# Refining a minibinder against a DUF4364 protein

A lone histidine, carried on a loop, stood out in an otherwise helical site on the DUF4364 domain-containing protein from an Oscillospiraceae bacterium. The helices offered a mixture of aliphatic side chains, threonines and charged groups to a 69-residue minibinder. All structures and binding effects described here came from computer modelling, not measurement.

Target sequence: MEKDALSAGVSKVGGLFSTAEIKILVCYILSALNAPVPGRMLADVLHYEGIANCFEVNDAIAALCESGHLKPADEKDDTYVITDNGRQIADTLKTTLPLTVKDRAYKAALKMVSRFRNAKESITEISHEDGKTYITCSATDNGKPFMSVKLLVADEEQALFIKNRFLNDRSIYSEIIELLTKPDKK

Starting binder: SDLDPGSPAGRLLRRRYRAFIRRLLRSVGYDPDEVERRADEELAQARNGSPALRRFLRRNPEVRAEVAQ

Folding the sequences together gives this model.
């Protein structure tokens, strides 16, 4: 009986049901991020946010590439960048989209791009030594580790949980440093 | 320059902006009736001196020159 509240949450997203509106939203997100974005990540983000299904987003990306609003950044990585034509769409037509949809989509995409970059700026390694499982998470600078945390874990499931914590929150490394270097209580 | 919607310069600016909006709407796949309707909606929200029109003039210096004549 209370499923109407969940439907109301979905209807808050409901300004987006046309291909044109999805194209405008994609241009808006890529223009605001101003960085290469994997197409699958964008499709997953908008799907999980209840804004558009992944087929609609993938179709929009393909059409935007064909029309010159996006271009591939790297053919092997399925990443895309906005073009000047796409920026014009974003800047000019963003008012056709509800503010809440734009804000939610951008924040979710920014979080996922930040996680994607964190994965490229860290090294994680699961190792098995003497029948025990370890996870090593290293923060890198230009590919060189400057801090590493190695933990004994119960299994690979726990290792993946810890890996995701470091990927989702880069501040964990600085919090560890602060904890280890802060003055003793006196 | 007088960018009041009723002035010749203001009417020219709004005409050029509307044409620009129509082109963008067509490029993302709106049909002709939707293009005209949405162009009117966007133009109604864009007042002279607004961020939208200032951005348009910055990116289209040929229009800026035409309006200033």

The binder's first helix laid Phe20, Ile21, Leu24, Leu25 and Val28 against the target, and its Ser27 hydrogen-bonded to that histidine, His69. Its second helix reached target Thr95, and its third reached Asp91. Each mutant was built from, and compared with, the best design so far, called the baseline.

## Mutant 1: Y30R

In this binder, Y30R was predicted to reduce binding greatly. Tyr30, in the loop after the first helix, had rested against target Ala20 and Ile24. With arginine, the model could not place the binder reliably. A flexible, charged chain probably made a poor substitute for a ring on this nonpolar patch.

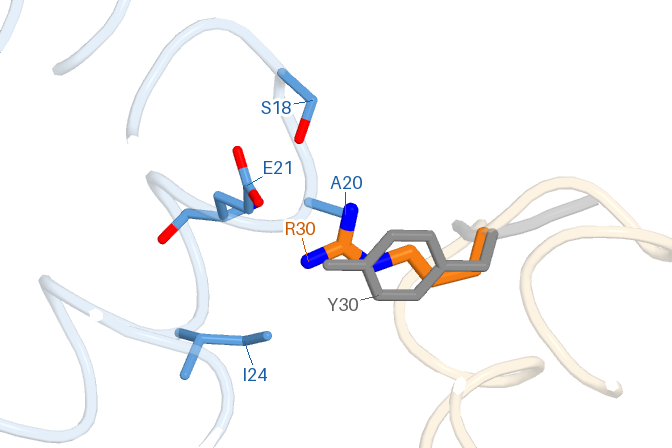
Y30R overlaid on the baseline pose near target Ala20, Glu21 and Ile24, with the old side chain gray, the new one orange and target residues blue. Each close-up shows one of several predicted models, with close polar atoms joined by dashes; the discussion ignores those that don't recur across predictions.

## Mutant 2: L24V, V28D, E42L

According to the prediction, the L24V, V28D and E42L mutant bound far worse than the baseline. Binder Leu24 had covered target Gln88, Ile89 and Thr92, Val28 had nestled among Ala20, Lys23, Ile24 and Ile89, and Glu42 had hydrogen-bonded to Thr95. No dependable complex emerged. Burying aspartate among hydrocarbon groups is usually costly, although either accompanying change could have contributed.

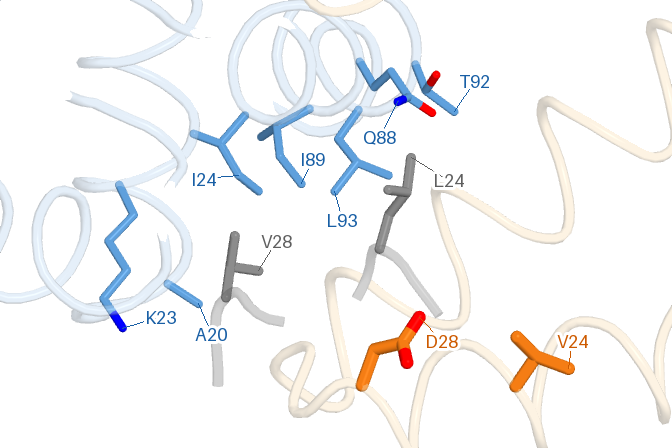
V28D and L24V overlaid on the baseline pose beside target Ala20, Lys23, Ile24, Ile89 and Thr92.

## Mutant 3: R38Q

For R38Q, we expected much weaker binding than the baseline's. Arg38, on the binder's second helix, had only grazed target Thr96, yet glutamine left the binding mode uncertain. So faint a contact did not explain the loss.

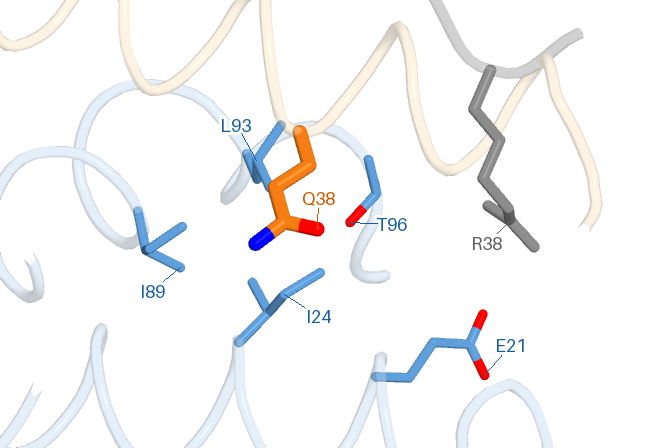
R38Q overlaid on the baseline pose near target Glu21, Leu93 and Thr96.

## Mutant 4: S27A, E42Y, R55Q

The binder was altered by S27A, E42Y and R55Q, and its predicted grip tightened. Where Glu42 had bonded only to target Thr95, tyrosine lay against Leu93 and hydrogen-bonded to its backbone, Thr95 and Thr96. Ala27 gave up the bond to His69, while Gln55 still touched Asp91 without arginine's bond to its backbone.

Binder Val28 also gained target Leu93, though Ile21 lost Thr92 and Tyr30 lost Ile24. Replacing a charge beside Leu93 with a largely nonpolar residue may have helped, but no change was tested alone. All three entered the baseline.

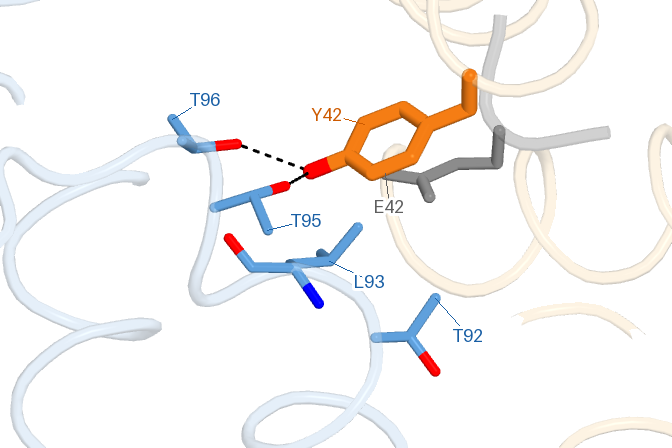
E42Y beside target Thr92, Leu93, Thr95 and Thr96.

## Mutant 5: F20M, Y42F, R59D

With F20M, Y42F and R59D, computed affinity worsened sharply. Binder Met20 kept target Gln88 but lost Thr92. Phe42, lacking a hydroxyl, traded tyrosine's hydrogen bonds and Leu93 contact for packing on Thr92 and Thr96. On the third helix, Asp59 lost arginine's salt bridge to Asp91, and Gln55 also left that residue. Repulsion between the aspartates was one plausible cause among several.

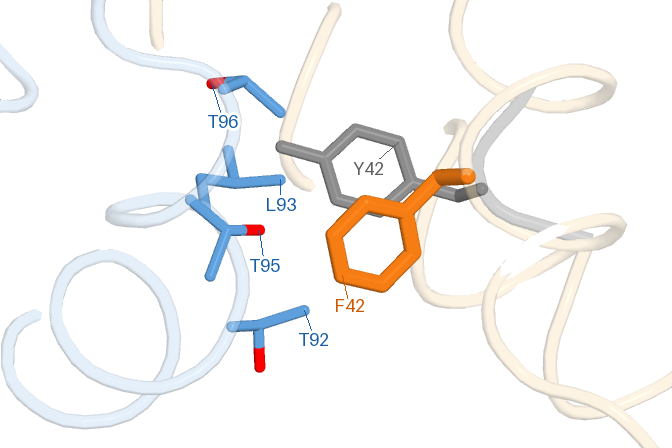
Y42F beside target Thr92, Leu93, Thr95 and Thr96.

## Mutant 6: R59K

In this binder, R59K left predicted binding about the same. Lysine preserved the salt bridge to target Asp91, although binder Gln55 stopped packing there. Either positive side chain apparently served, and the baseline kept arginine.

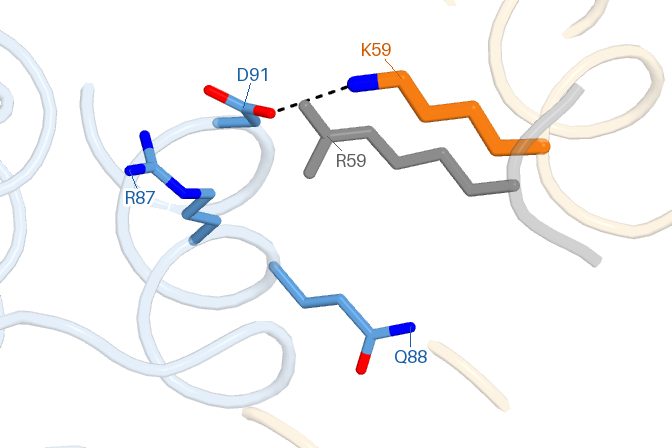
R59K near target Arg87, Gln88 and Asp91.

## Mutant 7: L25K, R38M, Y42W

The prediction had the L25K, R38M and Y42W mutant binding far worse than the baseline. Binder Leu25 and Tyr42 had both leaned on target Leu93, with Arg38 brushing Thr96. The model found no convincing arrangement afterwards. A charge beside Leu93 or an oversized tryptophan might have been responsible, and losing Arg38 was also suspect.

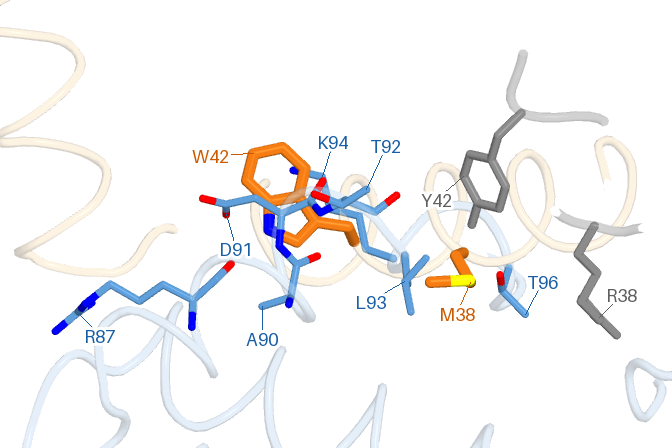
Y42W and R38M overlaid on the baseline pose near target Thr92, Leu93, Lys94 and Thr96.

## Mutant 8: R23M, Y30K

For R23M with Y30K, expected binding was much weaker than the baseline's. Arg23, on the binder's first helix, had hydrogen-bonded to target Gln88, which methionine's side chain could not be expected to replicate. Tyr30 had covered Ala20. The mutant's placement was unreliable, echoing the earlier positive charge at position 30, though the two changes could not be separated.

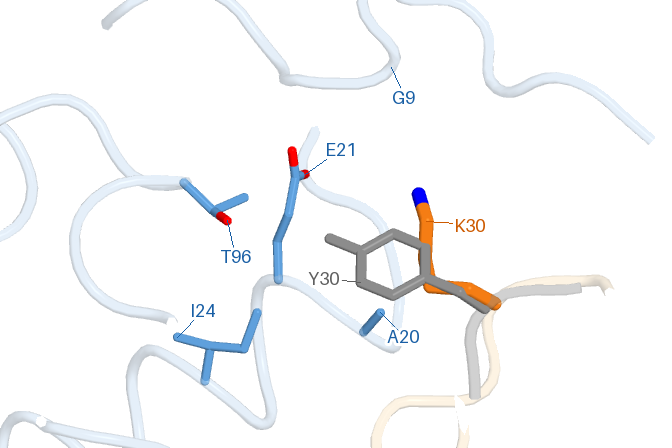
Y30K overlaid on the baseline pose near target Ala20, Glu21 and Ile24.

## Mutant 9: L24V, V28L, R59L

The changes L24V, V28L and R59L greatly loosened the modelled grip. Binder Leu24 and Val28 had shared target Ile89 and Leu93, and Arg59 had paired with Asp91. No trustworthy pose remained. Exchanging leucine and valine preserved greasiness but moved bulk, so shape may have mattered alongside the lost charge.

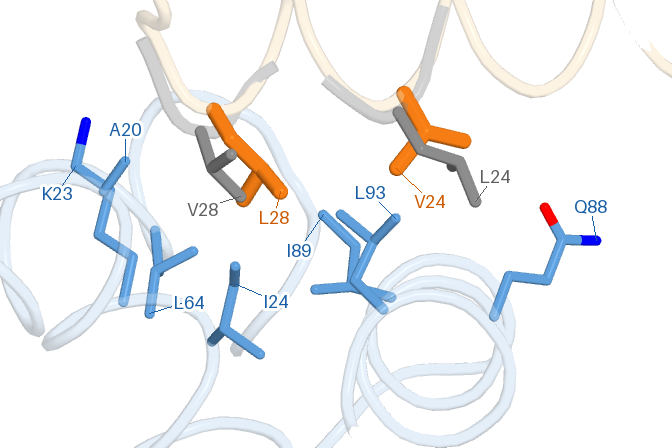
V28L and L24V overlaid on the baseline pose among target Ala20, Lys23, Ile24, Ile89 and Leu93.

## Mutant 10: Y30K, R59E

With Y30K and R59E, predicted affinity fell steeply. The changes removed the binder's ring from target Ala20 and reversed the charge facing Asp91, and the model settled on no clear complex. Both resembled earlier unfavorable substitutions, so either might have sufficed.

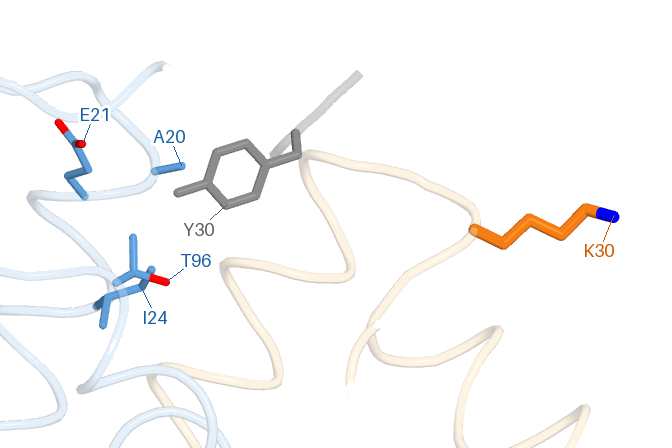
Y30K overlaid on the baseline pose beside target Ala20, Glu21 and Ile24.

## Mutant 11: R23K, A27M, R38Q

In this binder, R23K, A27M and R38Q together were predicted to reduce binding greatly. Met27 packed against target His69, which alanine had merely skimmed, and Arg59 added packing on Asp91. However, Lys23 lost arginine's bond to Gln88, Leu24 also lost Gln88, and Gln55 left Asp91. Gln38 grazed Thr96 much as before, but this change had already fared badly alone in an earlier baseline.

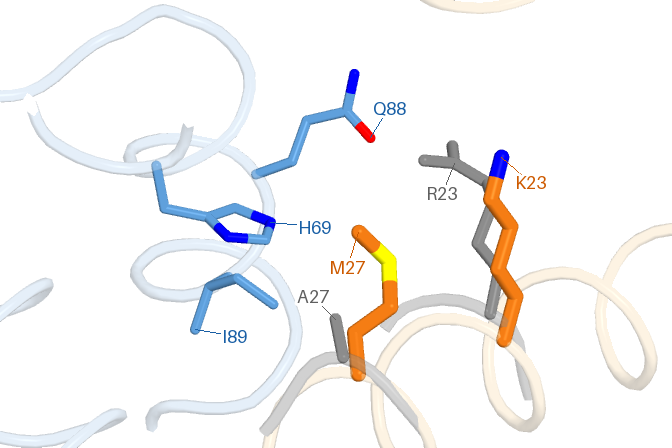
A27M and R23K near target His69, Gln88 and Ile89.

## Mutant 12: R23F

According to the model, R23F bound far worse than the baseline. Phenylalanine could not supply binder Arg23's hydrogen bond to target Gln88, and the pose became doubtful. Together with the methionine and lysine mutants, this suggested that arginine's long, polar side chain suited the position.

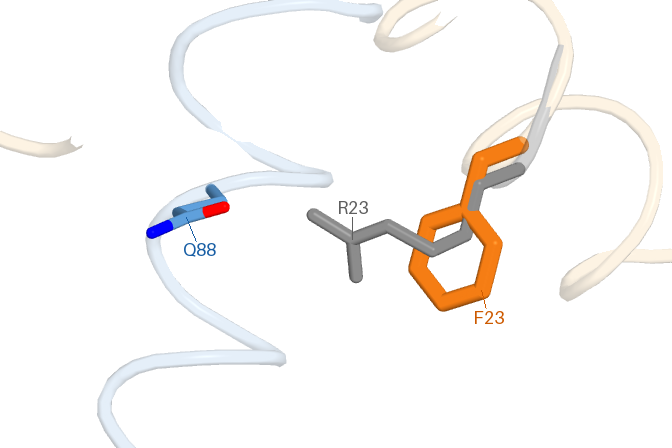
R23F beside target Gln88.

## Mutant 13: Y42I

For Y42I, we expected stronger binding than the baseline's. Isoleucine surrendered all of tyrosine's hydrogen bonds and its contact with target Leu93, packing on Thr96 instead. Elsewhere, binder Tyr17 gained Thr92 and Arg59 gained Gln88. A compact nonpolar residue may have let the helices settle better. The lost bonds were apparently dispensable, making their absence an unlikely explanation for mutant 5. Ile42 joined the baseline.

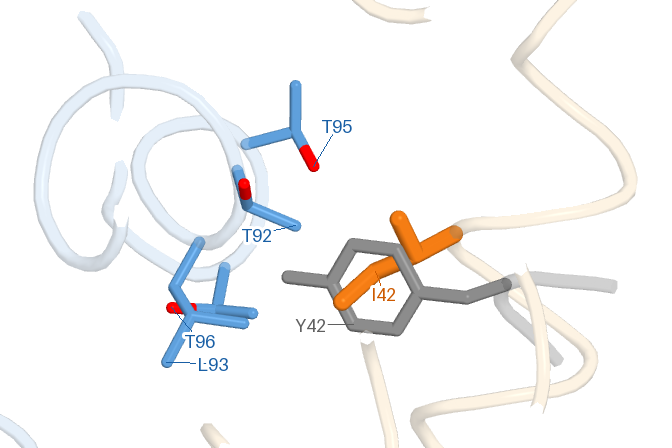
Y42I beside target Thr92, Leu93, Thr95 and Thr96.

## Mutant 14: A52G, Q55G

The binder was altered by A52G and Q55G, and its computed grip tightened. On the third helix, Ala52 had made no lasting contact and Gln55 had by now only brushed target Asp91. Gly52 lightly touched Gln88, Asp91 and Thr92, and Gly55 grazed Gln88. Binder Pro51 gained packing on Asp91, while Phe20 lost Thr92. Glycine usually destabilizes helices, but removing side chains here perhaps allowed a closer approach. Both changes were carried forward.

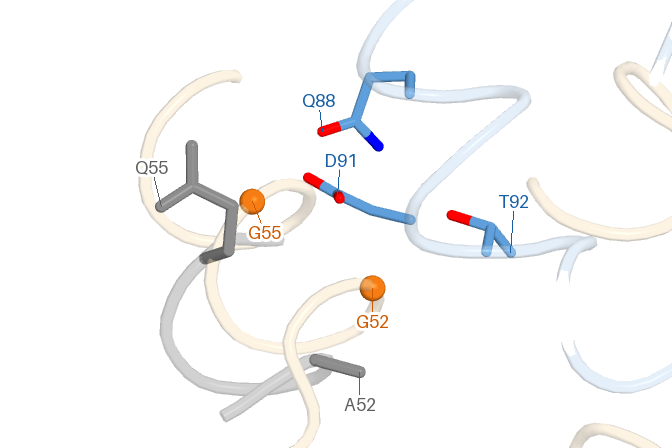
Q55G and A52G near target Gln88, Asp91 and Thr92.

## Mutant 15: L24V, V28L, R59L

With L24V, V28L and R59L applied to this newer baseline, predicted affinity again worsened sharply, and no credible pose resulted. Binder Leu24 and Val28 had still shared target Ile89 and Leu93, whereas Arg59 had been resting on Gln88 without its salt bridge. Losing that bridge could therefore not explain this result, which strengthened the suspicion that hydrophobic fit mattered.

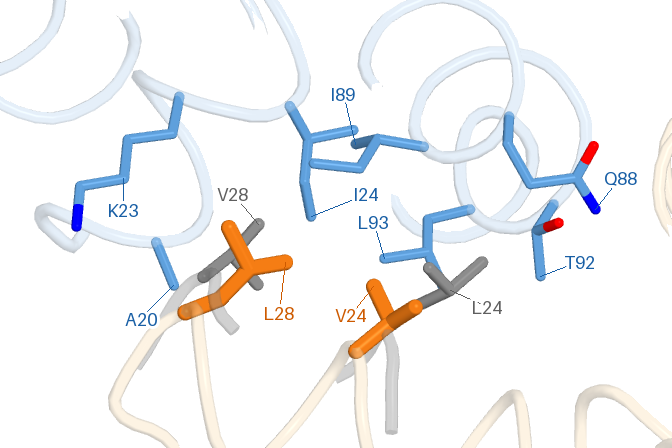
V28L and L24V among target Ala20, Lys23, Ile24, Ile89, Thr92 and Leu93.

## What the target wants

Mutant 14 was the best design, with a confidently modelled interface and far stronger predicted binding than the start. Its net changes were S27A, E42I, A52G and R55G.

Final binder: SDLDPGSPAGRLLRRRYRAFIRRLLRAVGYDPDEVERRADEILAQARNGSPGLRGFLRRNPEVRAEVAQ

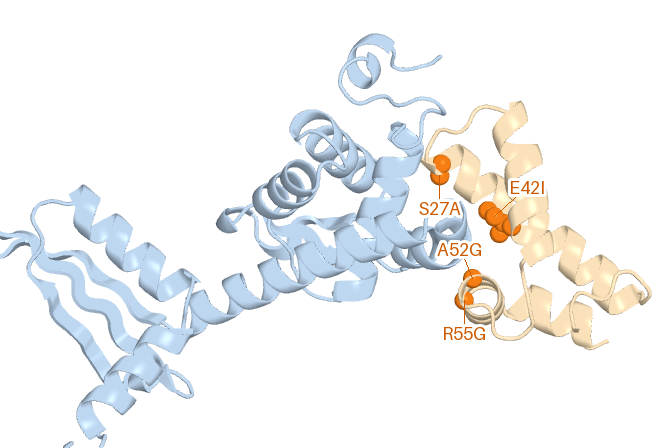
The final complex, with the target pale blue, the binder pale orange and side chains differing from the start as orange spheres.

The predictions favored a fitted hydrophobic core, with binder Leu24, Leu25 and Val28 covering target Ile89 and Leu93, and Val28 and aromatic Tyr30 covering Ala20 and Ile24. Around it, binder Tyr17 met target Thr92, Phe20 and Arg59 met Gln88, Pro51 met Asp91, and Gln45 hydrogen-bonded to Thr95.

They also favored compact, nonpolar isoleucine at binder position 42, against target Thr96, and small residues at 27, 52 and 55, although those three were never tested singly. Arginine was preferred at 23 and 38, despite neither making a firm contact in the final model, and a positive residue looked safest at 59. The changes to avoid, mostly judged in combination, were charges at binder positions 25, 28 and 30, exchanging the shapes at 24 and 28, and acids facing target Asp91.